User: A lone tyrosine sits among aliphatic side chains, near a loop rich in proline and arginine, on the putative phospholipid-binding protein MlaC from Nitrincola. What suits this site?

Target: MLRQLFWRPFLALLVLTASAQALAIDKDWEEAKAVVEETTEKMLVLMSDKSLLSASNKDRLETEIQNIVTPVIDFYGFGRGVMGRFARTATEEELQRFAGILKTTLVRTYSIAVSDFSVASYRIVPPRAPSPRPELQVVNVVMTSSAGQTFNILYYMRKDEGRWMLVNVMVEGINLRLTFQNQFADMYQRARSVSGVIDGWEERVASTIAQVVKDVEG

Starting 91-residue minibinder: SNLLSQGWFYVESDDPDNPFHMWIFQDDEDGNKYSFYFLDPDGKLYELKWDNDDKEEAREKLEEILEELRKEGKATPEVVKYFEELIKELQ

A model of the two together, with the target as the first chain:
Amino acid sequence: MLRQLFWRPFLALLVLTASAQALAIDKDWEEAKAVVEETTEKMLVLMSDKSLLSASNKDRLETEIQNIVTPVIDFYGFGRGVMGRFARTATEEELQRFAGILKTTLVRTYSIAVSDFSVASYRIVPPRAPSPRPELQVVNVVMTSSAGQTFNILYYMRKDEGRWMLVNVMVEGINLRLTFQNQFADMYQRARSVSGVIDGWEERVASTIAQVVKDVEG
Amino acid sequence: SNLLSQGWFYVESDDPDNPFHMWIFQDDEDGNKYSFYFLDPDGKLYELKWDNDDKEEAREKLEEILEELRKEGKATPEVVKYFEELIKELQ
Repeated sequence: MLRQLFWRPFLALLVLTASAQALAIDKDWEEAKAVVEETTEKMLVLMSDKSLLSASNKDRLETEIQNIVTPVIDFYGFGRGVMGRFARTATEEELQRFAGILKTTLVRTYSIAVSDFSVASYRIVPPRAPSPRPELQVVNVVMTSSAGQTFNILYYMRKDEGRWMLVNVMVEGINLRLTFQNQFADMYQRARSVSGVIDGWEERVASTIAQVVKDVEG
Repeated sequence: SNLLSQGWFYVESDDPDNPFHMWIFQDDEDGNKYSFYFLDPDGKLYELKWDNDDKEEAREKLEEILEELRKEGKATPEVVKYFEELIKELQ
């Protein structure tokens, strides 16, 4: 009873500083947007190079994609999120190994998608309100394919040690981290170890991404 | 309902006449600590933080916020949907 009365005035005190914070937050969002925009533009340049997209250049394409995404994706942090509750029992070697496998499989999967997908345009949609946590920003991108389909993509960005890093993606409402977290848990029920899940991850990721693409395309 | 399991949830209103924003952050790697933020149409920001030991108190406070929104005419069906989903996850 008394504890509930104690917290009610506290909630009311959080109401008043929106205008000054709005200016600072717009700057932080613009920084996160710039990273997403720069990365998107680099990927579009790769997609325009028809010689690089040929099957004989698969290794070169993967290297170029890796060079673009490695500075901006926190694979270690993403991997801990994918492991979910199993991260506490994972060794540091398992965490590092999973981060490496995630990078390899995502780069390979992107190389396939880049060669099969054509982007006509994209638009970055600014938020209508500032993030309450300036180090956490969501960058909303609407992509239009050459076939005329539109895809709403939310890039979840975190500023870590002065750098904006991608920590999750939502495509048409499908949360990639949660999707992979469910996959990890499912695989763990059969493998009974973190290392066992990591060993089978590459093949399972390809299947999971294929299903997400089908679900988005409807 | 899956709001808490997403680790970082964000939604903004599709209705420009009744704008709102909601954020839910998982604050620790183990899924034991959360932050909730709700920005209402008038720019009033509600904040709630809890851990799994405080789920019932957090649920009660969310119910109080939703009731305040109802009294102020701000509890649109979309607002009610997200509040009730979160409240249900805290039971």

Advisor: That tyrosine is the target's Tyr156. The binder's first strand lies against it, while its second meets the target loop from Arg128 to Arg133. All structures and binding effects here are computed, not measured. Each variant is built on the running best, initially the starting design.

User: Is D27Q an improvement over the running best?

Advisor: No, it's a large predicted step backward. Asp27, in a binder loop, forms a salt bridge with target Arg133. Glutamine lacks the charge, a plausible cause, although the variant has no reliable pose to inspect.

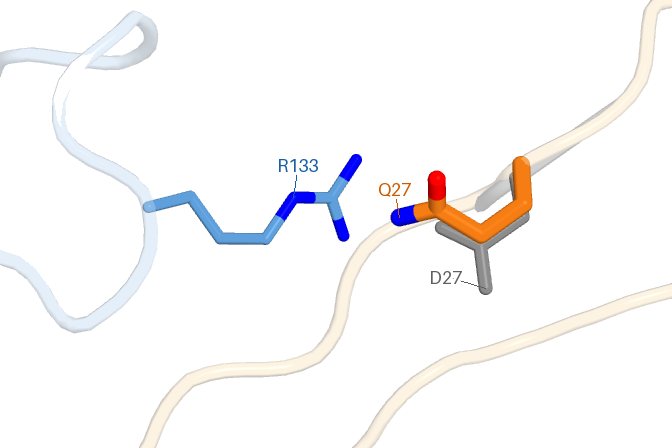
D27Q laid onto the earlier pose near Arg133, with the old side chain gray, the new one orange and target residues blue. Dashes in these pictures mark polar contacts in a single prediction; the text counts only contacts that most of the models share.

User: Does W8L/Y37E compromise recognition of the target?

Advisor: Yes, predicted recognition suffers. The binder's first-strand Trp8 rests against target Leu136, Gln137, Val138, Tyr156, Met157 and Val167, and its third-strand Tyr37 against target Pro132. Both rings go at once and the variant's placement is uncertain, so the blame can't be apportioned.

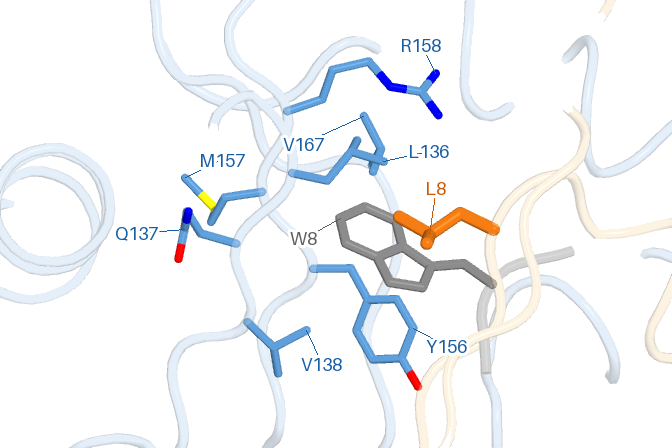
W8L with target residues including Leu136, Val138 and Tyr156.

User: Up, down or flat: binding after D27E/Y37F?

Advisor: Down, by prediction. Glutamate keeps the charge that pairs with target Arg133 but is longer, and phenylalanine keeps the ring that meets target Pro132 but lacks the hydroxyl. Without a dependable pose, either could be responsible.

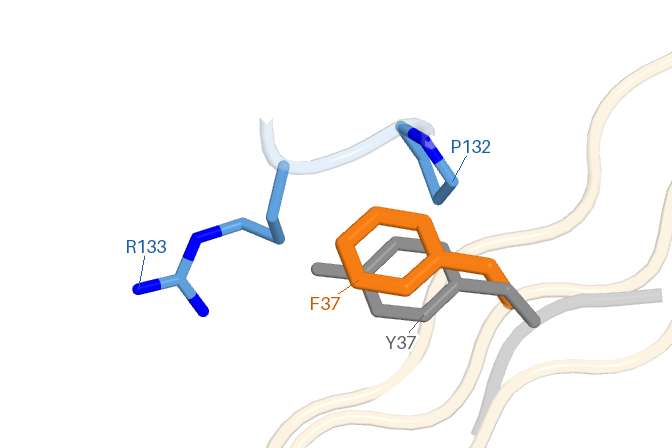
Y37F beside target Pro132 and Arg133.

User: Does E12K improve on the running best?

Advisor: Yes, it's a large predicted improvement, and becomes the running best. On the binder's first strand, Glu12 only grazes target Pro127 and Arg128, whereas Lys12 lies against target Asn140 and hydrogen-bonds to it. The binder shifts: its Tyr10 reaches target Leu154, its Pro19 meets target Arg128, and its Ser35 bonds to target Arg133. A long hydrogen-bond donor seems to seat the whole interface better.

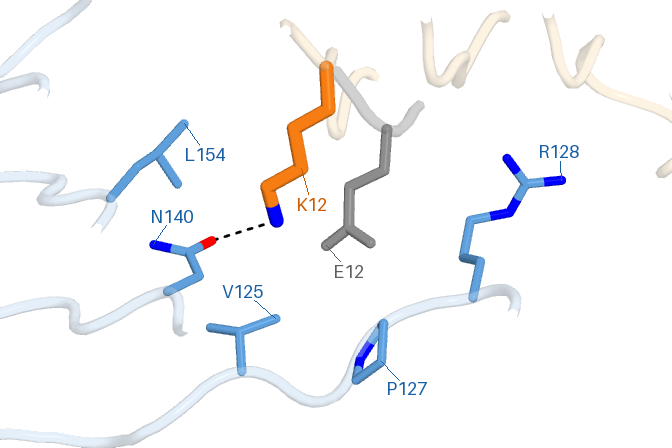
E12K with target Pro127, Arg128 and Asn140.

User: Does D27Y impair recognition?

Advisor: Yes, severely, in the prediction. Tyrosine merely brushes target Arg133, so the salt bridge is gone, as are the hydrogen bonds from binder Lys12 and Ser35. Together with D27Q, this suggests that the negative charge matters.

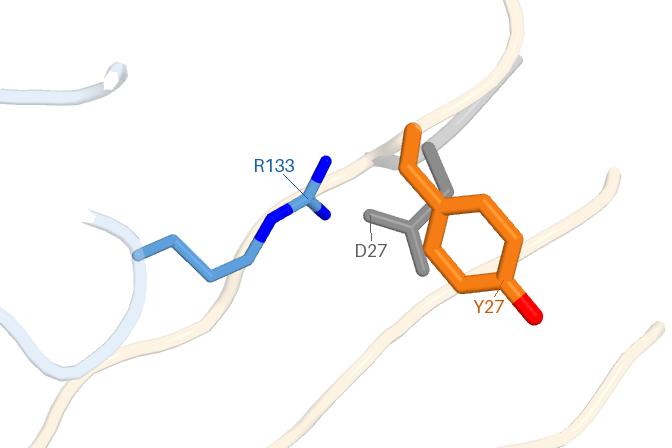
D27Y near target Arg133, with the old binder laid onto the new pose.

User: Is binding up, down or flat after W8N?

Advisor: Predicted binding is far down. Of the target patch that tryptophan covers, asparagine retains only Tyr156. The binder moves and its Lys12 leaves target Asn140, though its Gln6 finds new hydrogen bonds. A small polar group is probably poor cover for this largely hydrophobic surface.

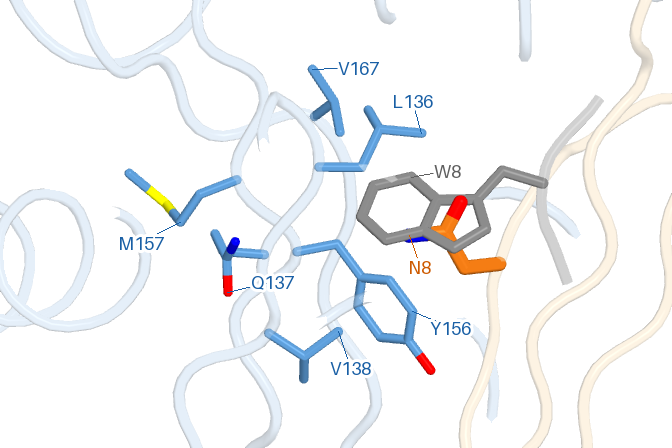
W8N with target Leu136, Val138, Tyr156 and their neighbors.

User: Is K12D a step forward?

Advisor: No, a predicted step backward. Binder Asp12 forms a salt bridge with target Arg128 in place of the bond to target Asn140. The pose changes, and binder Tyr10 loses its contact with target Leu154 and its backbone bond to target Tyr156. The new bridge apparently comes with a poorer overall fit.

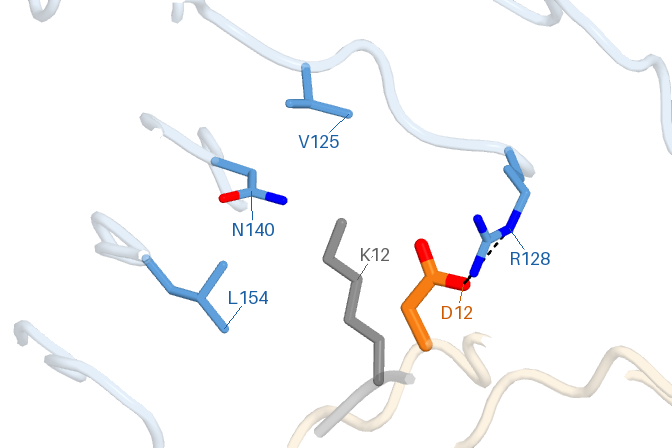
K12D with target Arg128, Asn140 and Leu154.

User: Does G43Q compromise recognition?

Advisor: Yes, modelled recognition falls sharply. Gly43, on the binder's fourth strand, scarcely reaches target Arg128, and glutamine makes no lasting contact. The contacts don't explain the loss; perhaps the fold needs glycine's small size or backbone freedom.

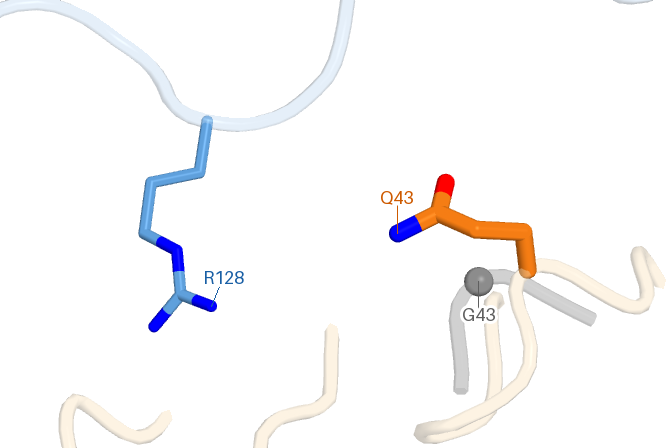
G43Q near target Arg128.

User: Up, down or flat after D30Y?

Advisor: Flat, as predicted binding goes, so Asp30 stays. Neither side chain at this binder loop position holds on to the target. The pose shifts and some hydrogen bonds rearrange, with no clear net effect.

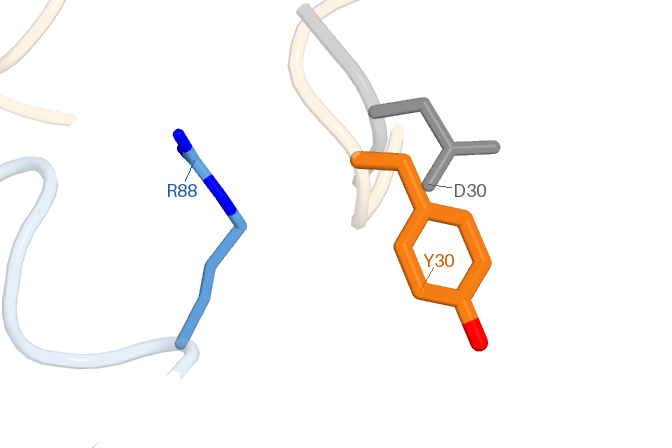
D30Y near target Arg88.

User: Is W8L alone an improvement?

Advisor: No, it's a large predicted setback, with no trustworthy pose. Leucine is hydrophobic too, so the target patch around Val138 and Tyr156 probably needs the breadth of tryptophan's rings.

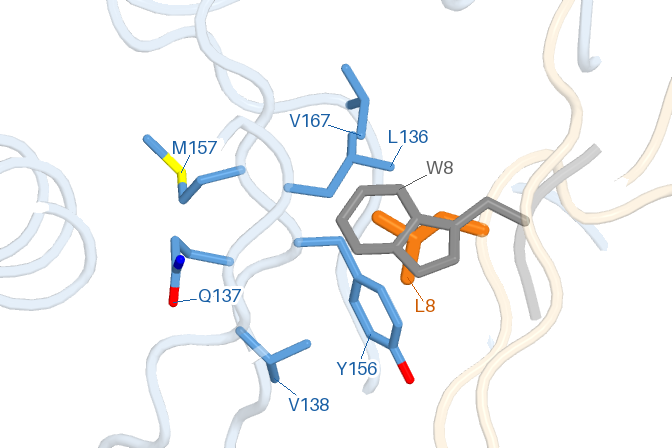
W8L with target Val138, Tyr156 and surrounding residues.

User: Does S5H harm recognition?

Advisor: Yes, predicted recognition is much poorer. Ser5, in a binder loop, only skims target Gln181, and the histidine variant can't be placed with confidence. The ring may be too bulky, but that faint contact offers little evidence.

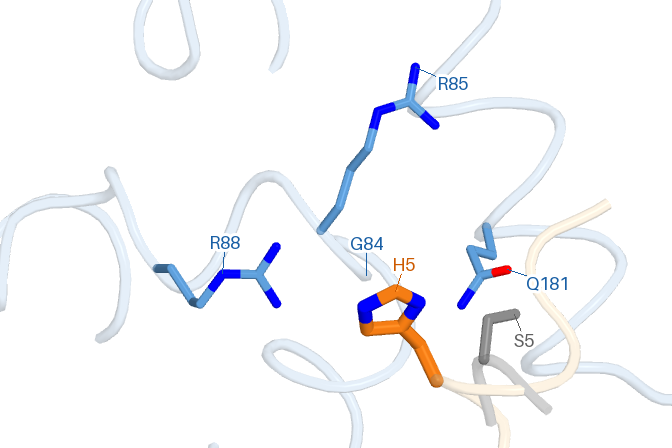
S5H with target Arg85, Arg88 and Gln181.

User: Does binding go up, go down or stay flat with H21Y/L45K?

Advisor: Up, in the prediction, and both mutations join E12K in the running best. On the binder's second strand, Tyr21 keeps histidine's contact with target Arg128 and adds a hydrogen bond to its backbone. On the fourth, Leu45 grazes target Ala18, while Lys45 has no steady partner. Binder Tyr37 also gains a bond to target Arg133, though binder Gln6 and Trp8 lose some contacts. Tyr21 offers the more visible explanation, but neither mutation is tested alone.

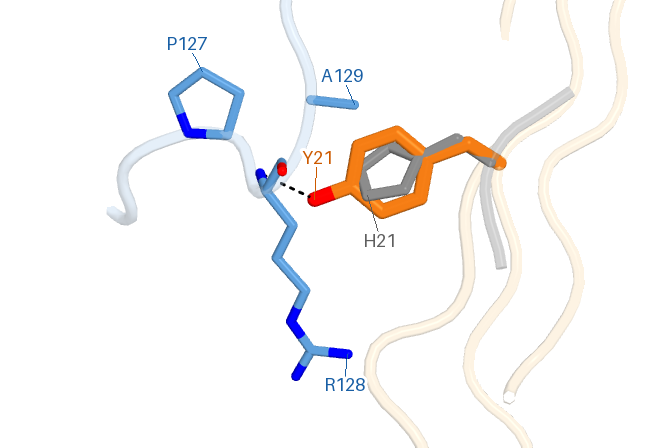
H21Y with target Pro127, Arg128 and Ala129.

User: Is Y10N better than the running best?

Advisor: No, it's predicted to be far worse. The binder's first-strand Tyr10 nestles against target Val138, Leu154 and Tyr156, with a backbone hydrogen bond to the last. Asparagine hardly engages that surface, and the shifted binder loses its Lys12 and Tyr37 hydrogen bonds. Nonpolar contact here likely steadies the strand.

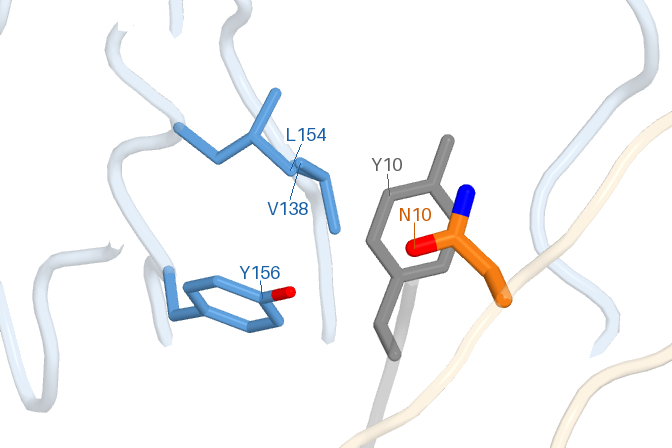
Y10N with target Val138, Leu154 and Tyr156.

User: Does Y37W compromise recognition?

Advisor: No, predicted recognition is essentially unaffected, and Tyr37 stays. Tryptophan still rests on target Pro132 but gives up the bond to target Arg133. Binder Trp23 gains contact with target Leu136 and Val138, which may compensate.

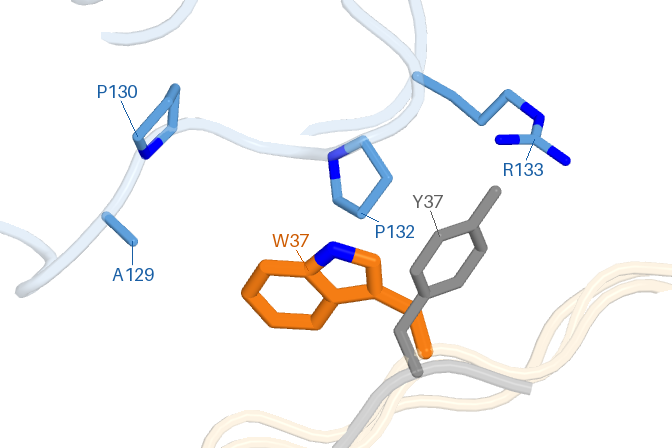
Y37W beside target Pro130, Pro132 and Arg133.

User: Up, down or flat: binding after S5L?

Advisor: Steeply down, as computed. In the running best, binder Ser5 now hydrogen-bonds to target Gln181. Leucine finds no stable partner, and the binder shifts, losing its bonds from Lys12 and Tyr37. Taken with S5H, this points to a need for a small polar residue.

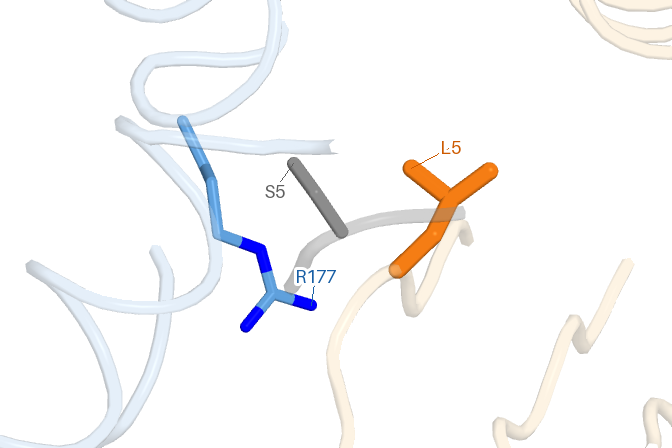
S5L near target Arg177, with the old binder laid onto the new pose.

User: Is Y10V an improvement?

Advisor: No, it's predicted to be on par, and isn't kept. Valine preserves the contact with target Val138 and the backbone bond to target Tyr156, while giving up the ring's packing against target Leu154 and Tyr156. A nonpolar residue well suited to strands appears sufficient.

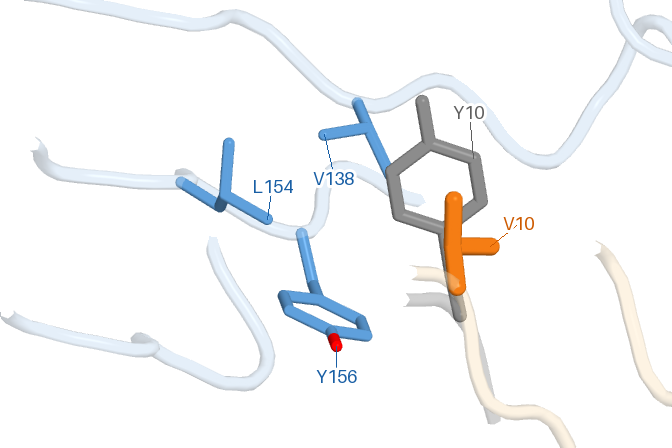
Y10V with target Val138, Leu154 and Tyr156.

User: Does Y10F compromise recognition?

Advisor: No, predicted recognition improves, making this the running best. Phenylalanine keeps the packing against target Val138, Leu154 and Tyr156, plus the backbone bond. Unchanged contacts don't explain the gain, but a ring without a hydroxyl may be easier to bury.

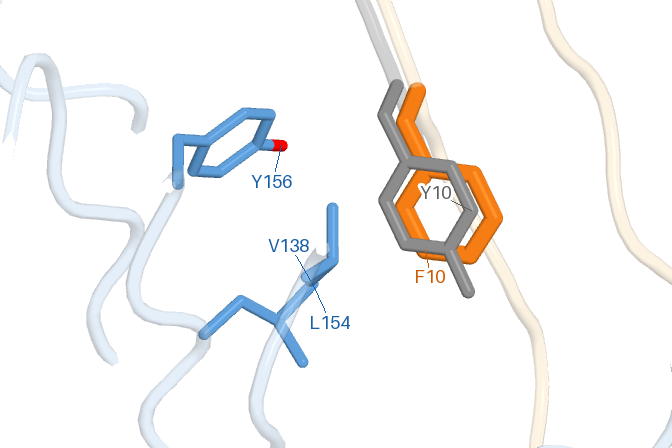
Y10F with target Val138, Leu154 and Tyr156.

User: Which design is best overall?

Advisor: Y10F/E12K/H21Y/L45K, which has a confidently modelled interface and is predicted to bind far better than the start.

Its sequence: SNLLSQGWFFVKSDDPDNPFYMWIFQDDEDGNKYSFYFLDPDGKKYELKWDNDDKEEAREKLEEILEELRKEGKATPEVVKYFEELIKELQ

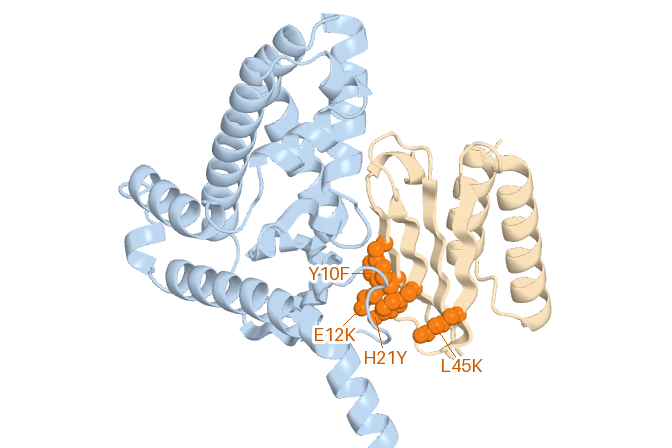
The final complex, with the target pale blue, the binder pale orange and the side chains that differ from the start as orange spheres.

User: What does this target want from a binder?

Advisor: The predictions favor a first strand that covers the target's surface of Leu136, Val138, Leu154 and Tyr156. That means a broad tryptophan at binder position 8 and a hydrophobic residue at 10, where phenylalanine does best of those tried. Further along, lysine at 12 reaches target Asn140.

Along the target's loop, they favor aspartate at binder position 27 opposite Arg133, and tyrosine or tryptophan at 37 against Pro132. Tyrosine at 21 bonds to the backbone of target Arg128, though its support comes only in combination with L45K. Binder Trp23 and Phe25 also line this loop, and binder Gln6 bonds to target Arg177 and Gln181, but these positions are untested.

They disfavor shrinking the binder's Trp8, placing a small polar residue at 10 or an acid at 12, and removing the charge at 27. They also favor keeping its Ser5 and Gly43 small: even where a residue makes little contact, a larger replacement can cost much of the predicted binding.